# Mutating an antibody Fv against a MarR family regulator

The target was a DNA-binding MarR family transcriptional regulator from Salinicoccus.

Target sequence: MDNSNLDDRLCFNLYNIQRRVNRFYSDHVLHDTDLTYTQYLVLTLLWQHEKLNLKSVAELLQLDNATVSPLVKRIESAGYVKREKDIYDQRHVYITATEAGKELEEKIGRRHTLFIDNLSLEADEIQGLLDTLKQIDSNLNKLKTTQH

Starting Fv, with heavy chain (HC) and light chain (LC) each numbered sequentially: VH: QVQLVQSGAEVKKPGSSVKVSCKASGGIVFSKRISWVRQAPGQGLEWMGWIRAKRGEKNYAQKFQGRVIITADESSNTAYMELNSLKSEDTAVYYCAKGVNVFVYSKGRFLRIQIDIWGQGTMVTVSS VL: DIVLTQTPLSLPVSLGDQASISCRSSQSIENSYGNTYLHWYLQKPGQSPKLLIYKVSIPLSGVPDRFSGSGSGTDFTLKISRVEAEDLGVYFCSQRAKSATRTFGAGTKLELK

All structures and outcomes here were computed predictions about the interface, and none was checked by experiment.

## HC I34N

We begin with HC I34N, in CDR-H1, which was computed to be unfavorable. The isoleucine had no consistent contact with the target, yet with asparagine the Fv could not be placed reliably. Perhaps the hydrophobic side chain supported the loop from within. The starting design remained the parent sequence.

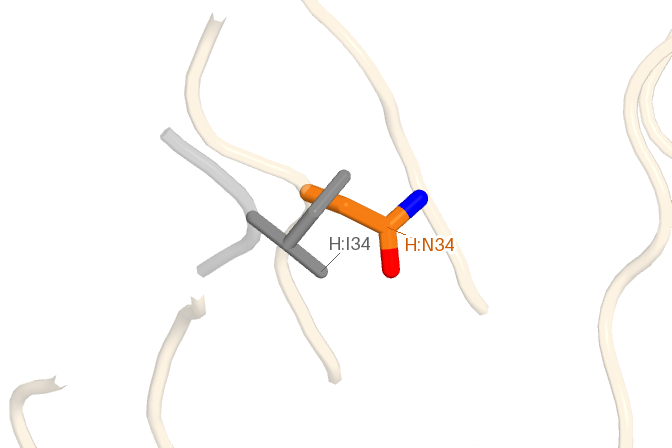
HC I34N, with the old side chain gray and the new one orange; target residues, blue in close-ups, were too distant to draw. Each close-up shows one of several predicted models, with close polar atoms joined by dashes; some don't hold up in repeat predictions, and the text doesn't count them.

## HC K32L and HC G99S

Pairing HC K32L in CDR-H1 with HC G99S in CDR-H3 was about neutral by the score. Lysine had rested against target S120 and E122, and leucine added L121, while neither residue at HC 99 made a lasting contact. Elsewhere, HC R33 gained a salt bridge to target E122, but HC N101 lost contacts with target D117. Such changes may have cancelled out, and neither mutation was kept.

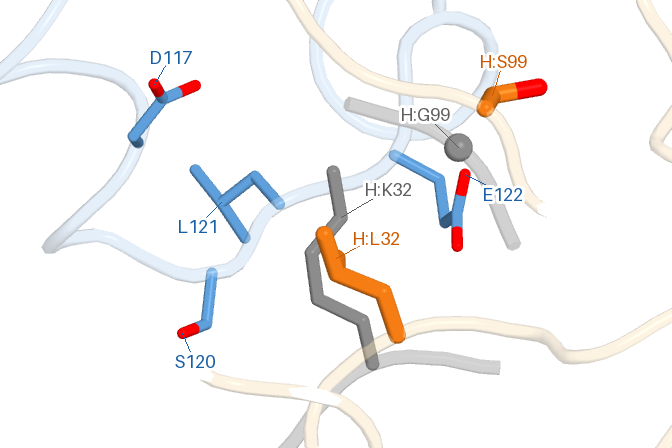
HC K32L and HC G99S, with target D117, S120, L121 and E122.

## HC R112L and LC Y37E

HC R112L in CDR-H3, together with LC Y37E in CDR-L1, was predicted to stabilize the complex. Leucine gave up arginine's hydrogen bond to target H112 but still lay against T113 and I116. The LC glutamate lost tyrosine's hydrogen bond to target Q127, which bonded to LC N31 instead, and the backbone of LC S32 reached target K134.

Notice that both mutated positions lost a hydrogen bond. An uncharged side chain may have suited the partly hydrophobic patch around target I116, but we cannot credit either mutation alone. Both entered the parent sequence.

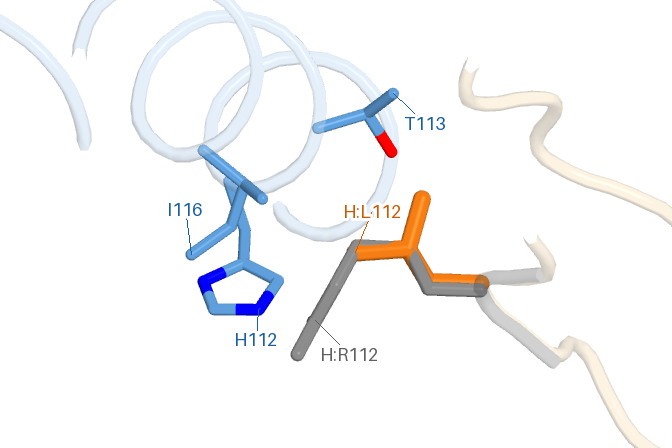
HC R112L, with target H112, T113 and I116.

## HC F103Y

HC F103Y, in CDR-H3, was inferior to the parent sequence by the score. Phenylalanine had covered target E106, G109 and R110 on a helix. Tyrosine added a hydrogen bond to the backbone of target E105 but lost R110, and the LC bonds to target Q127 and K134 disappeared. The new bond apparently did not repay those losses, so phenylalanine stayed.

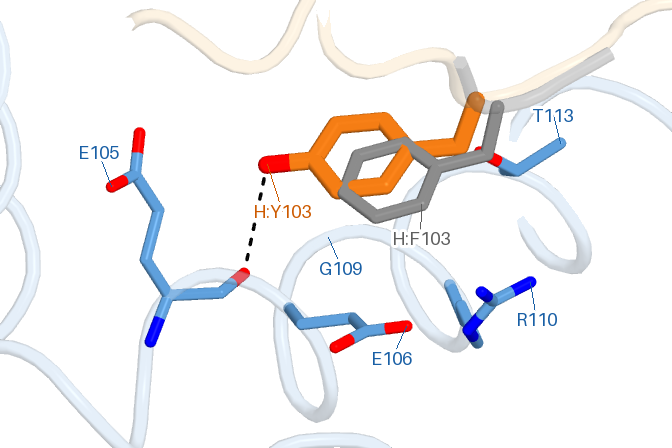
HC F103Y, with target E105, E106, G109, R110 and T113.

## HC F103W

At the same position, HC F103W was computed to be roughly neutral and was not adopted. Like tyrosine, tryptophan bonded to the backbone of target E105 and touched E106 and G109 without R110. This time, however, LC N31 kept its bond to target Q127, which might account for the milder result.

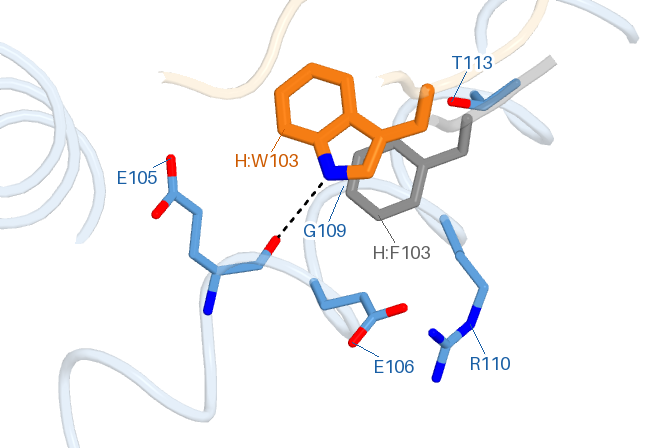
HC F103W, with target E105, E106, G109, R110 and T113.

## HC R109K

HC R109K, further along CDR-H3, left predicted stability about unchanged. Arginine had only grazed target Q48, whereas lysine hydrogen-bonded to its backbone; meanwhile LC S32 lost its bond to target K134. One long, positive side chain seemed able to stand in for the other. The parent sequence kept arginine.

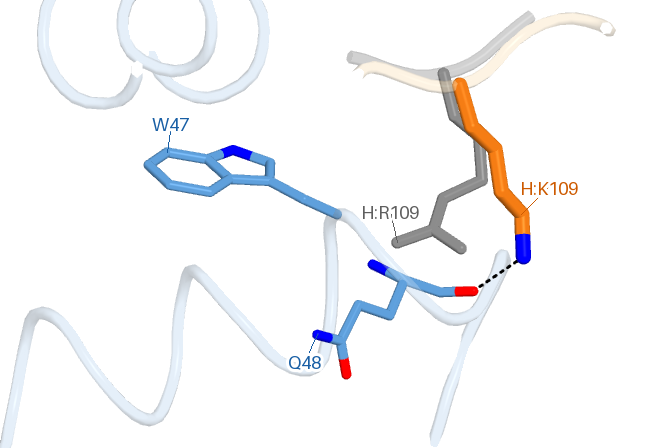
HC R109K, with target W47 and Q48.

## HC F103L

The next step, HC F103L, was computed to be favorable and was carried forward. Leucine let go of target E106 but stayed against G109 and R110, and the backbone of HC F110 gained a hydrogen bond to target E105.

Size alone would not explain this series, since bulky tryptophan was tolerated. A glycine leaves a shallow hollow on a helix, and branched leucine may have fitted there while letting the loop settle. It was also the only replacement that held on to target R110.

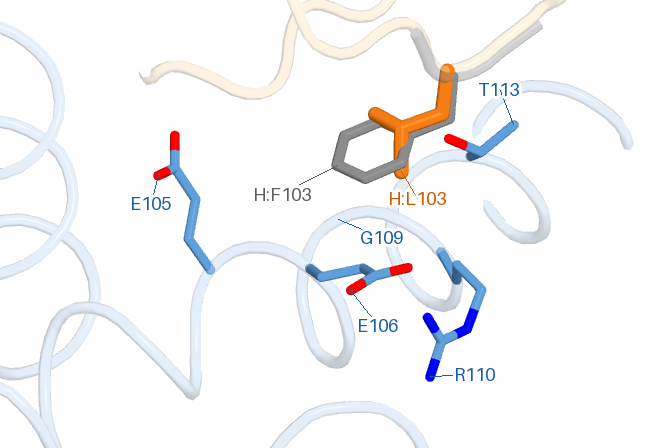
HC F103L, with target E105, E106, G109, R110 and T113.

## HC R33E

Back in CDR-H1, HC R33E was predicted to destabilize the complex severely and was discarded. Arginine had formed salt bridges with target D124 and E125, while lying against E122 and bonding to it through its own backbone. With glutamate, no reliable arrangement of the complex emerged. The likely cause was repulsion from this acidic cluster.

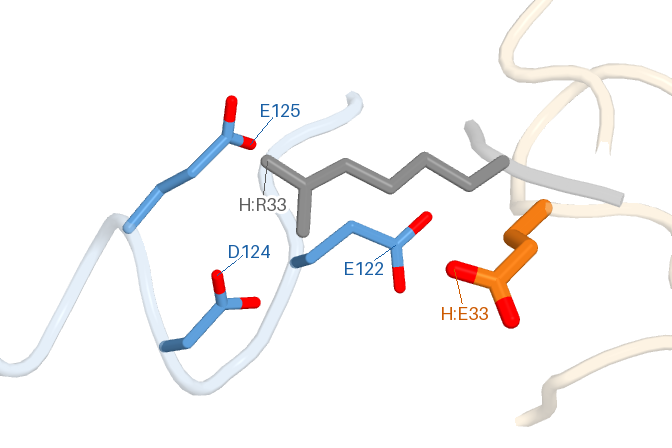
HC R33E, with target E122, D124 and E125.

## HC R33H

What about HC R33H? It was far inferior by the score, and the salt-bridged arrangement again gave way to an uncertain placement. Histidine is shorter than arginine and mostly uncharged at neutral pH. Avoiding repulsion thus seemed insufficient: target D124 and E125 probably called for arginine's charge, its reach or both. Arginine stayed.

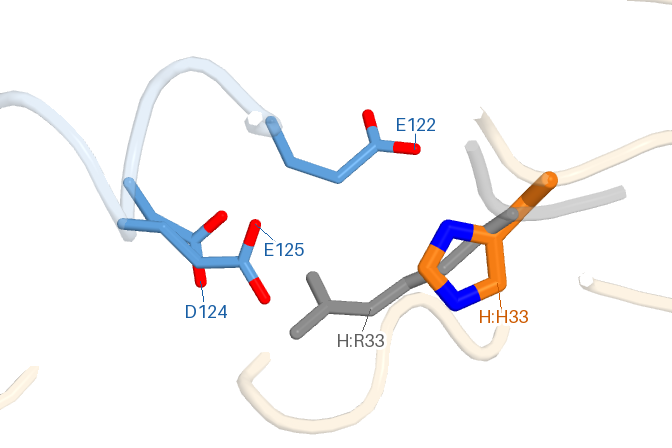
HC R33H, with target E122, D124 and E125.

## HC G108S

HC G108S, in CDR-H3, was comparable to the parent sequence by the score and was left behind. Glycine and serine each only brushed target E105, so the loop apparently had room for a small side chain but little use for it.

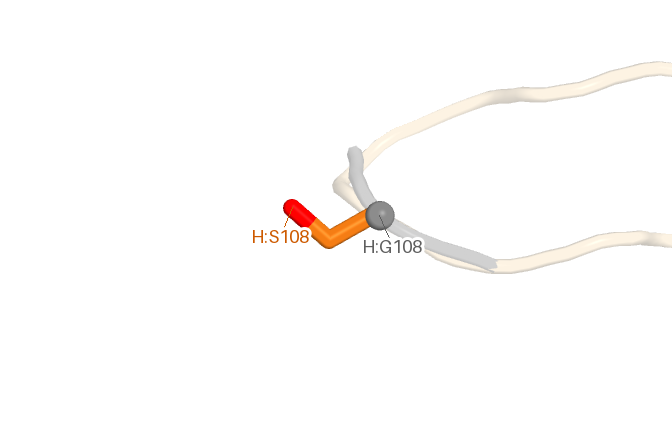
HC G108S, with no target residue near enough to draw.

## HC S31R and LC Y33V

Combining HC S31R in CDR-H1 with LC Y33V in CDR-L1 was computed to be about neutral. Arginine preserved serine's hydrogen bond to target S120 and added packing there. The LC tyrosine had bonded to the backbone of target L130 and leaned on L130 and K134, whereas the shorter valine only skimmed Q127, D131 and K134. A gain may have offset a loss, or both may have mattered little. Neither mutation was retained.

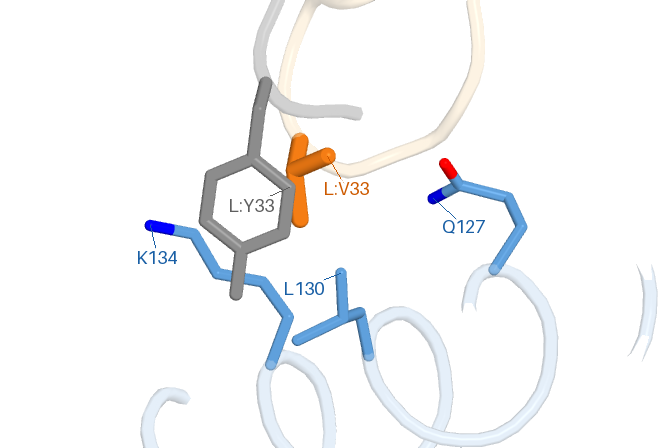
LC Y33V, with target Q127, L130 and K134.

## HC S31A

Predicted stability hardly moved with HC S31A, and serine stayed. Lacking a hydroxyl, alanine lost the hydrogen bond to target S120 and made only glancing contact. That bond was probably worth little, as is common when water can replace the partner.

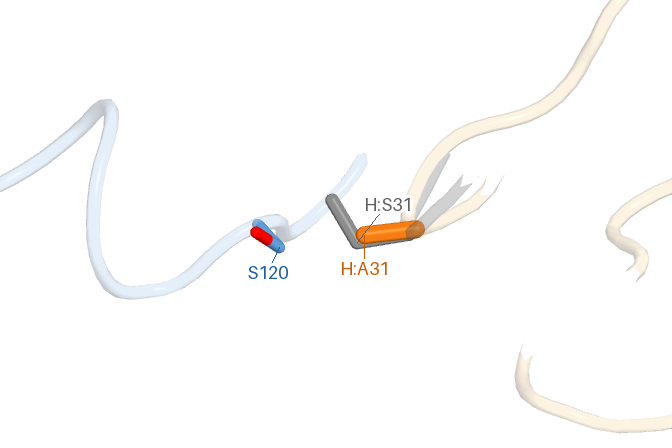
HC S31A, with target S120.

## HC R109G

HC R109G was computed to be strongly unfavorable and was rejected. In this parent sequence arginine rested on target Q48, while glycine made only faint contact with W47 and E105. That change hardly explained so large a penalty. Since lysine had been tolerated, length or positive charge may have mattered, or glycine may have made CDR-H3 too flexible.

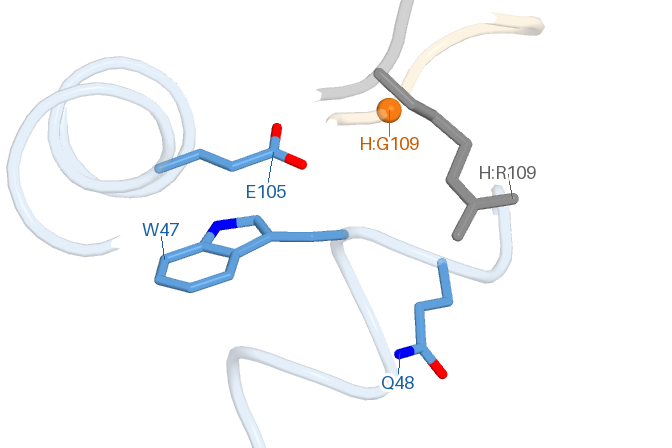
HC R109G, with target W47, Q48 and E105.

## HC L112T

HC L112T, in CDR-H3, was superior by the score and joined the parent sequence. Leucine had lain against target T113 and I116. Threonine instead met target H112 and T113 and hydrogen-bonded to T113. Nearby, HC N101 gained packing and a backbone hydrogen bond with target D117. With both a methyl and a hydroxyl, threonine plausibly matched this partly polar surface, and its smaller size may have let the loop approach.

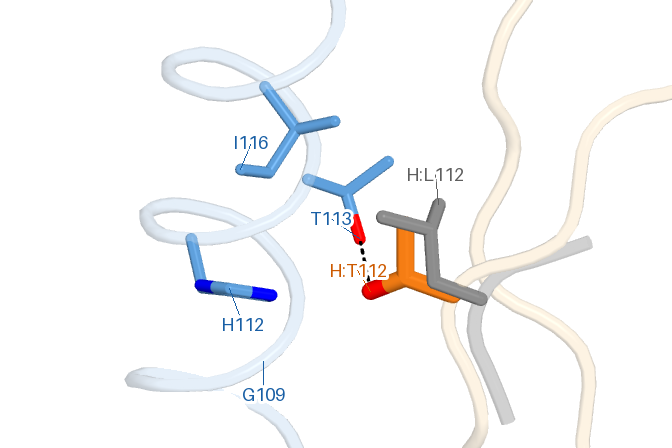
HC L112T, with target G109, H112, T113 and I116.

## HC K32I and HC V100T

Together, HC K32I in CDR-H1 and HC V100T in CDR-H3 were predicted to destabilize the complex greatly. Lysine had touched target S120 and E122 and bonded to the backbone of L121; isoleucine sat against D117 instead. HC 100 scarcely reached target D117 before or after. HC R33 lost its backbone bond to target E122, and LC N31 and LC R96 lost packing against target Q127 and A123, respectively.

Losses on both chains suggested that the Fv had shifted. Leucine at HC 32 had been tolerated in an earlier pair, so we cannot simply blame the missing lysine. Both mutations were dropped.

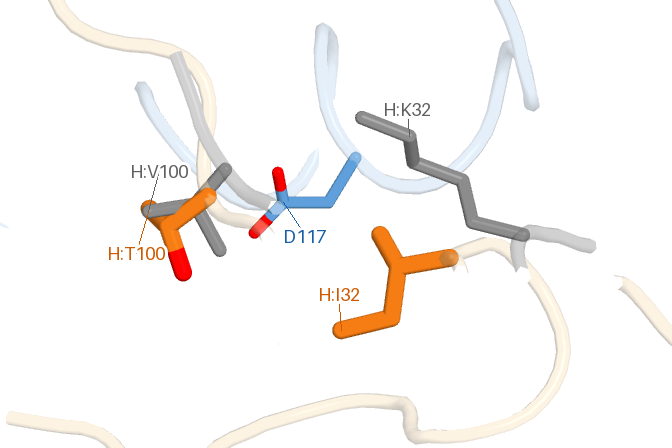
HC K32I and HC V100T, with target D117 and the old binder superimposed on the new pose.

## HC T112L and LC Y33A

HC T112L with LC Y33A was computed to be unfavorable, leaving the parent sequence in place. Leucine returned to target T113 and I116 without threonine's hydrogen bond, and HC N101 lost its hold on target D117. The LC alanine gave up tyrosine's bond and packing at target L130 and only grazed K134. Because the HC mutation reversed a step that had helped on its own, it probably contributed; alanine's share remained unknown.

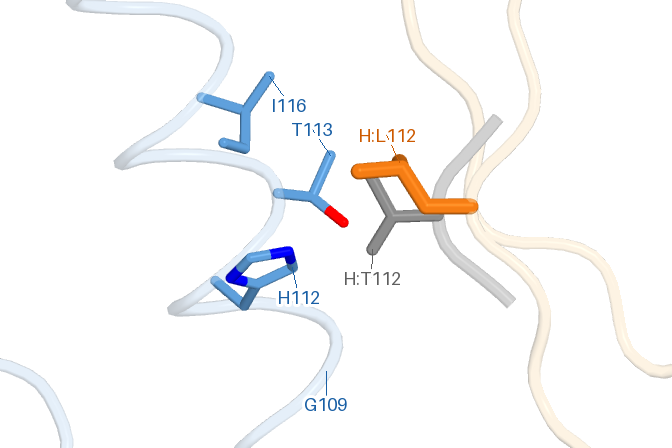
HC T112L, with target G109, H112, T113 and I116.

## HC F103L, HC R112T and LC Y37E together

The best design overall carried HC F103L, LC Y37E and HC R112T, reached by way of leucine. It was far superior to the start by the score, and its interface was predicted with confidence.

Final sequence: VH: QVQLVQSGAEVKKPGSSVKVSCKASGGIVFSKRISWVRQAPGQGLEWMGWIRAKRGEKNYAQKFQGRVIITADESSNTAYMELNSLKSEDTAVYYCAKGVNVLVYSKGRFLTIQIDIWGQGTMVTVSS VL: DIVLTQTPLSLPVSLGDQASISCRSSQSIENSYGNTELHWYLQKPGQSPKLLIYKVSIPLSGVPDRFSGSGSGTDFTLKISRVEAEDLGVYFCSQRAKSATRTFGAGTKLELK

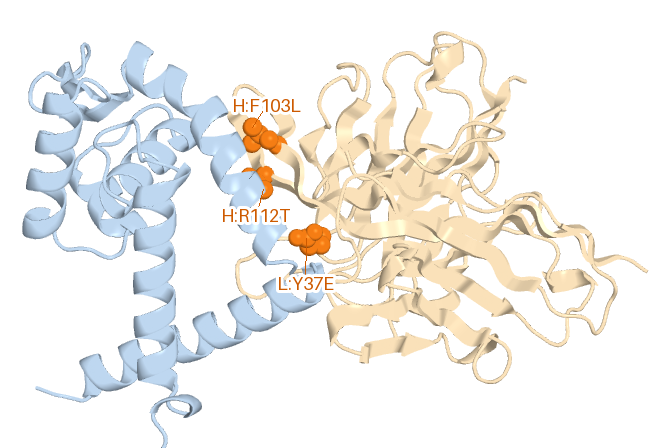
The whole final complex, with the target pale blue, the binder pale orange and side chains that differ from the start as orange spheres.

So what did this target want from a binder? The predictions favored positive charge facing its acidic cluster: HC R33 against target E122, D124 and E125, accompanied by the untested HC R52 and HC R55 at target E125. Along the neighboring helix, they favored leucine at HC 103 over target G109 and R110, and a small, hydrogen-bonding threonine at HC 112 beside target T113. HC N101 and HC F110 flanked these contacts, while HC 109 did best with a long, basic side chain near target Q48.

LC residues 31 to 33 met the target from Q127 to K134, although LC Y37E was never assessed alone. HC 31 and HC 108 tolerated the changes tried. The predictions argued against glutamate or histidine at HC 33, glycine at HC 109, asparagine at HC 34, tyrosine at HC 103, and the pairing of HC K32I with HC V100T.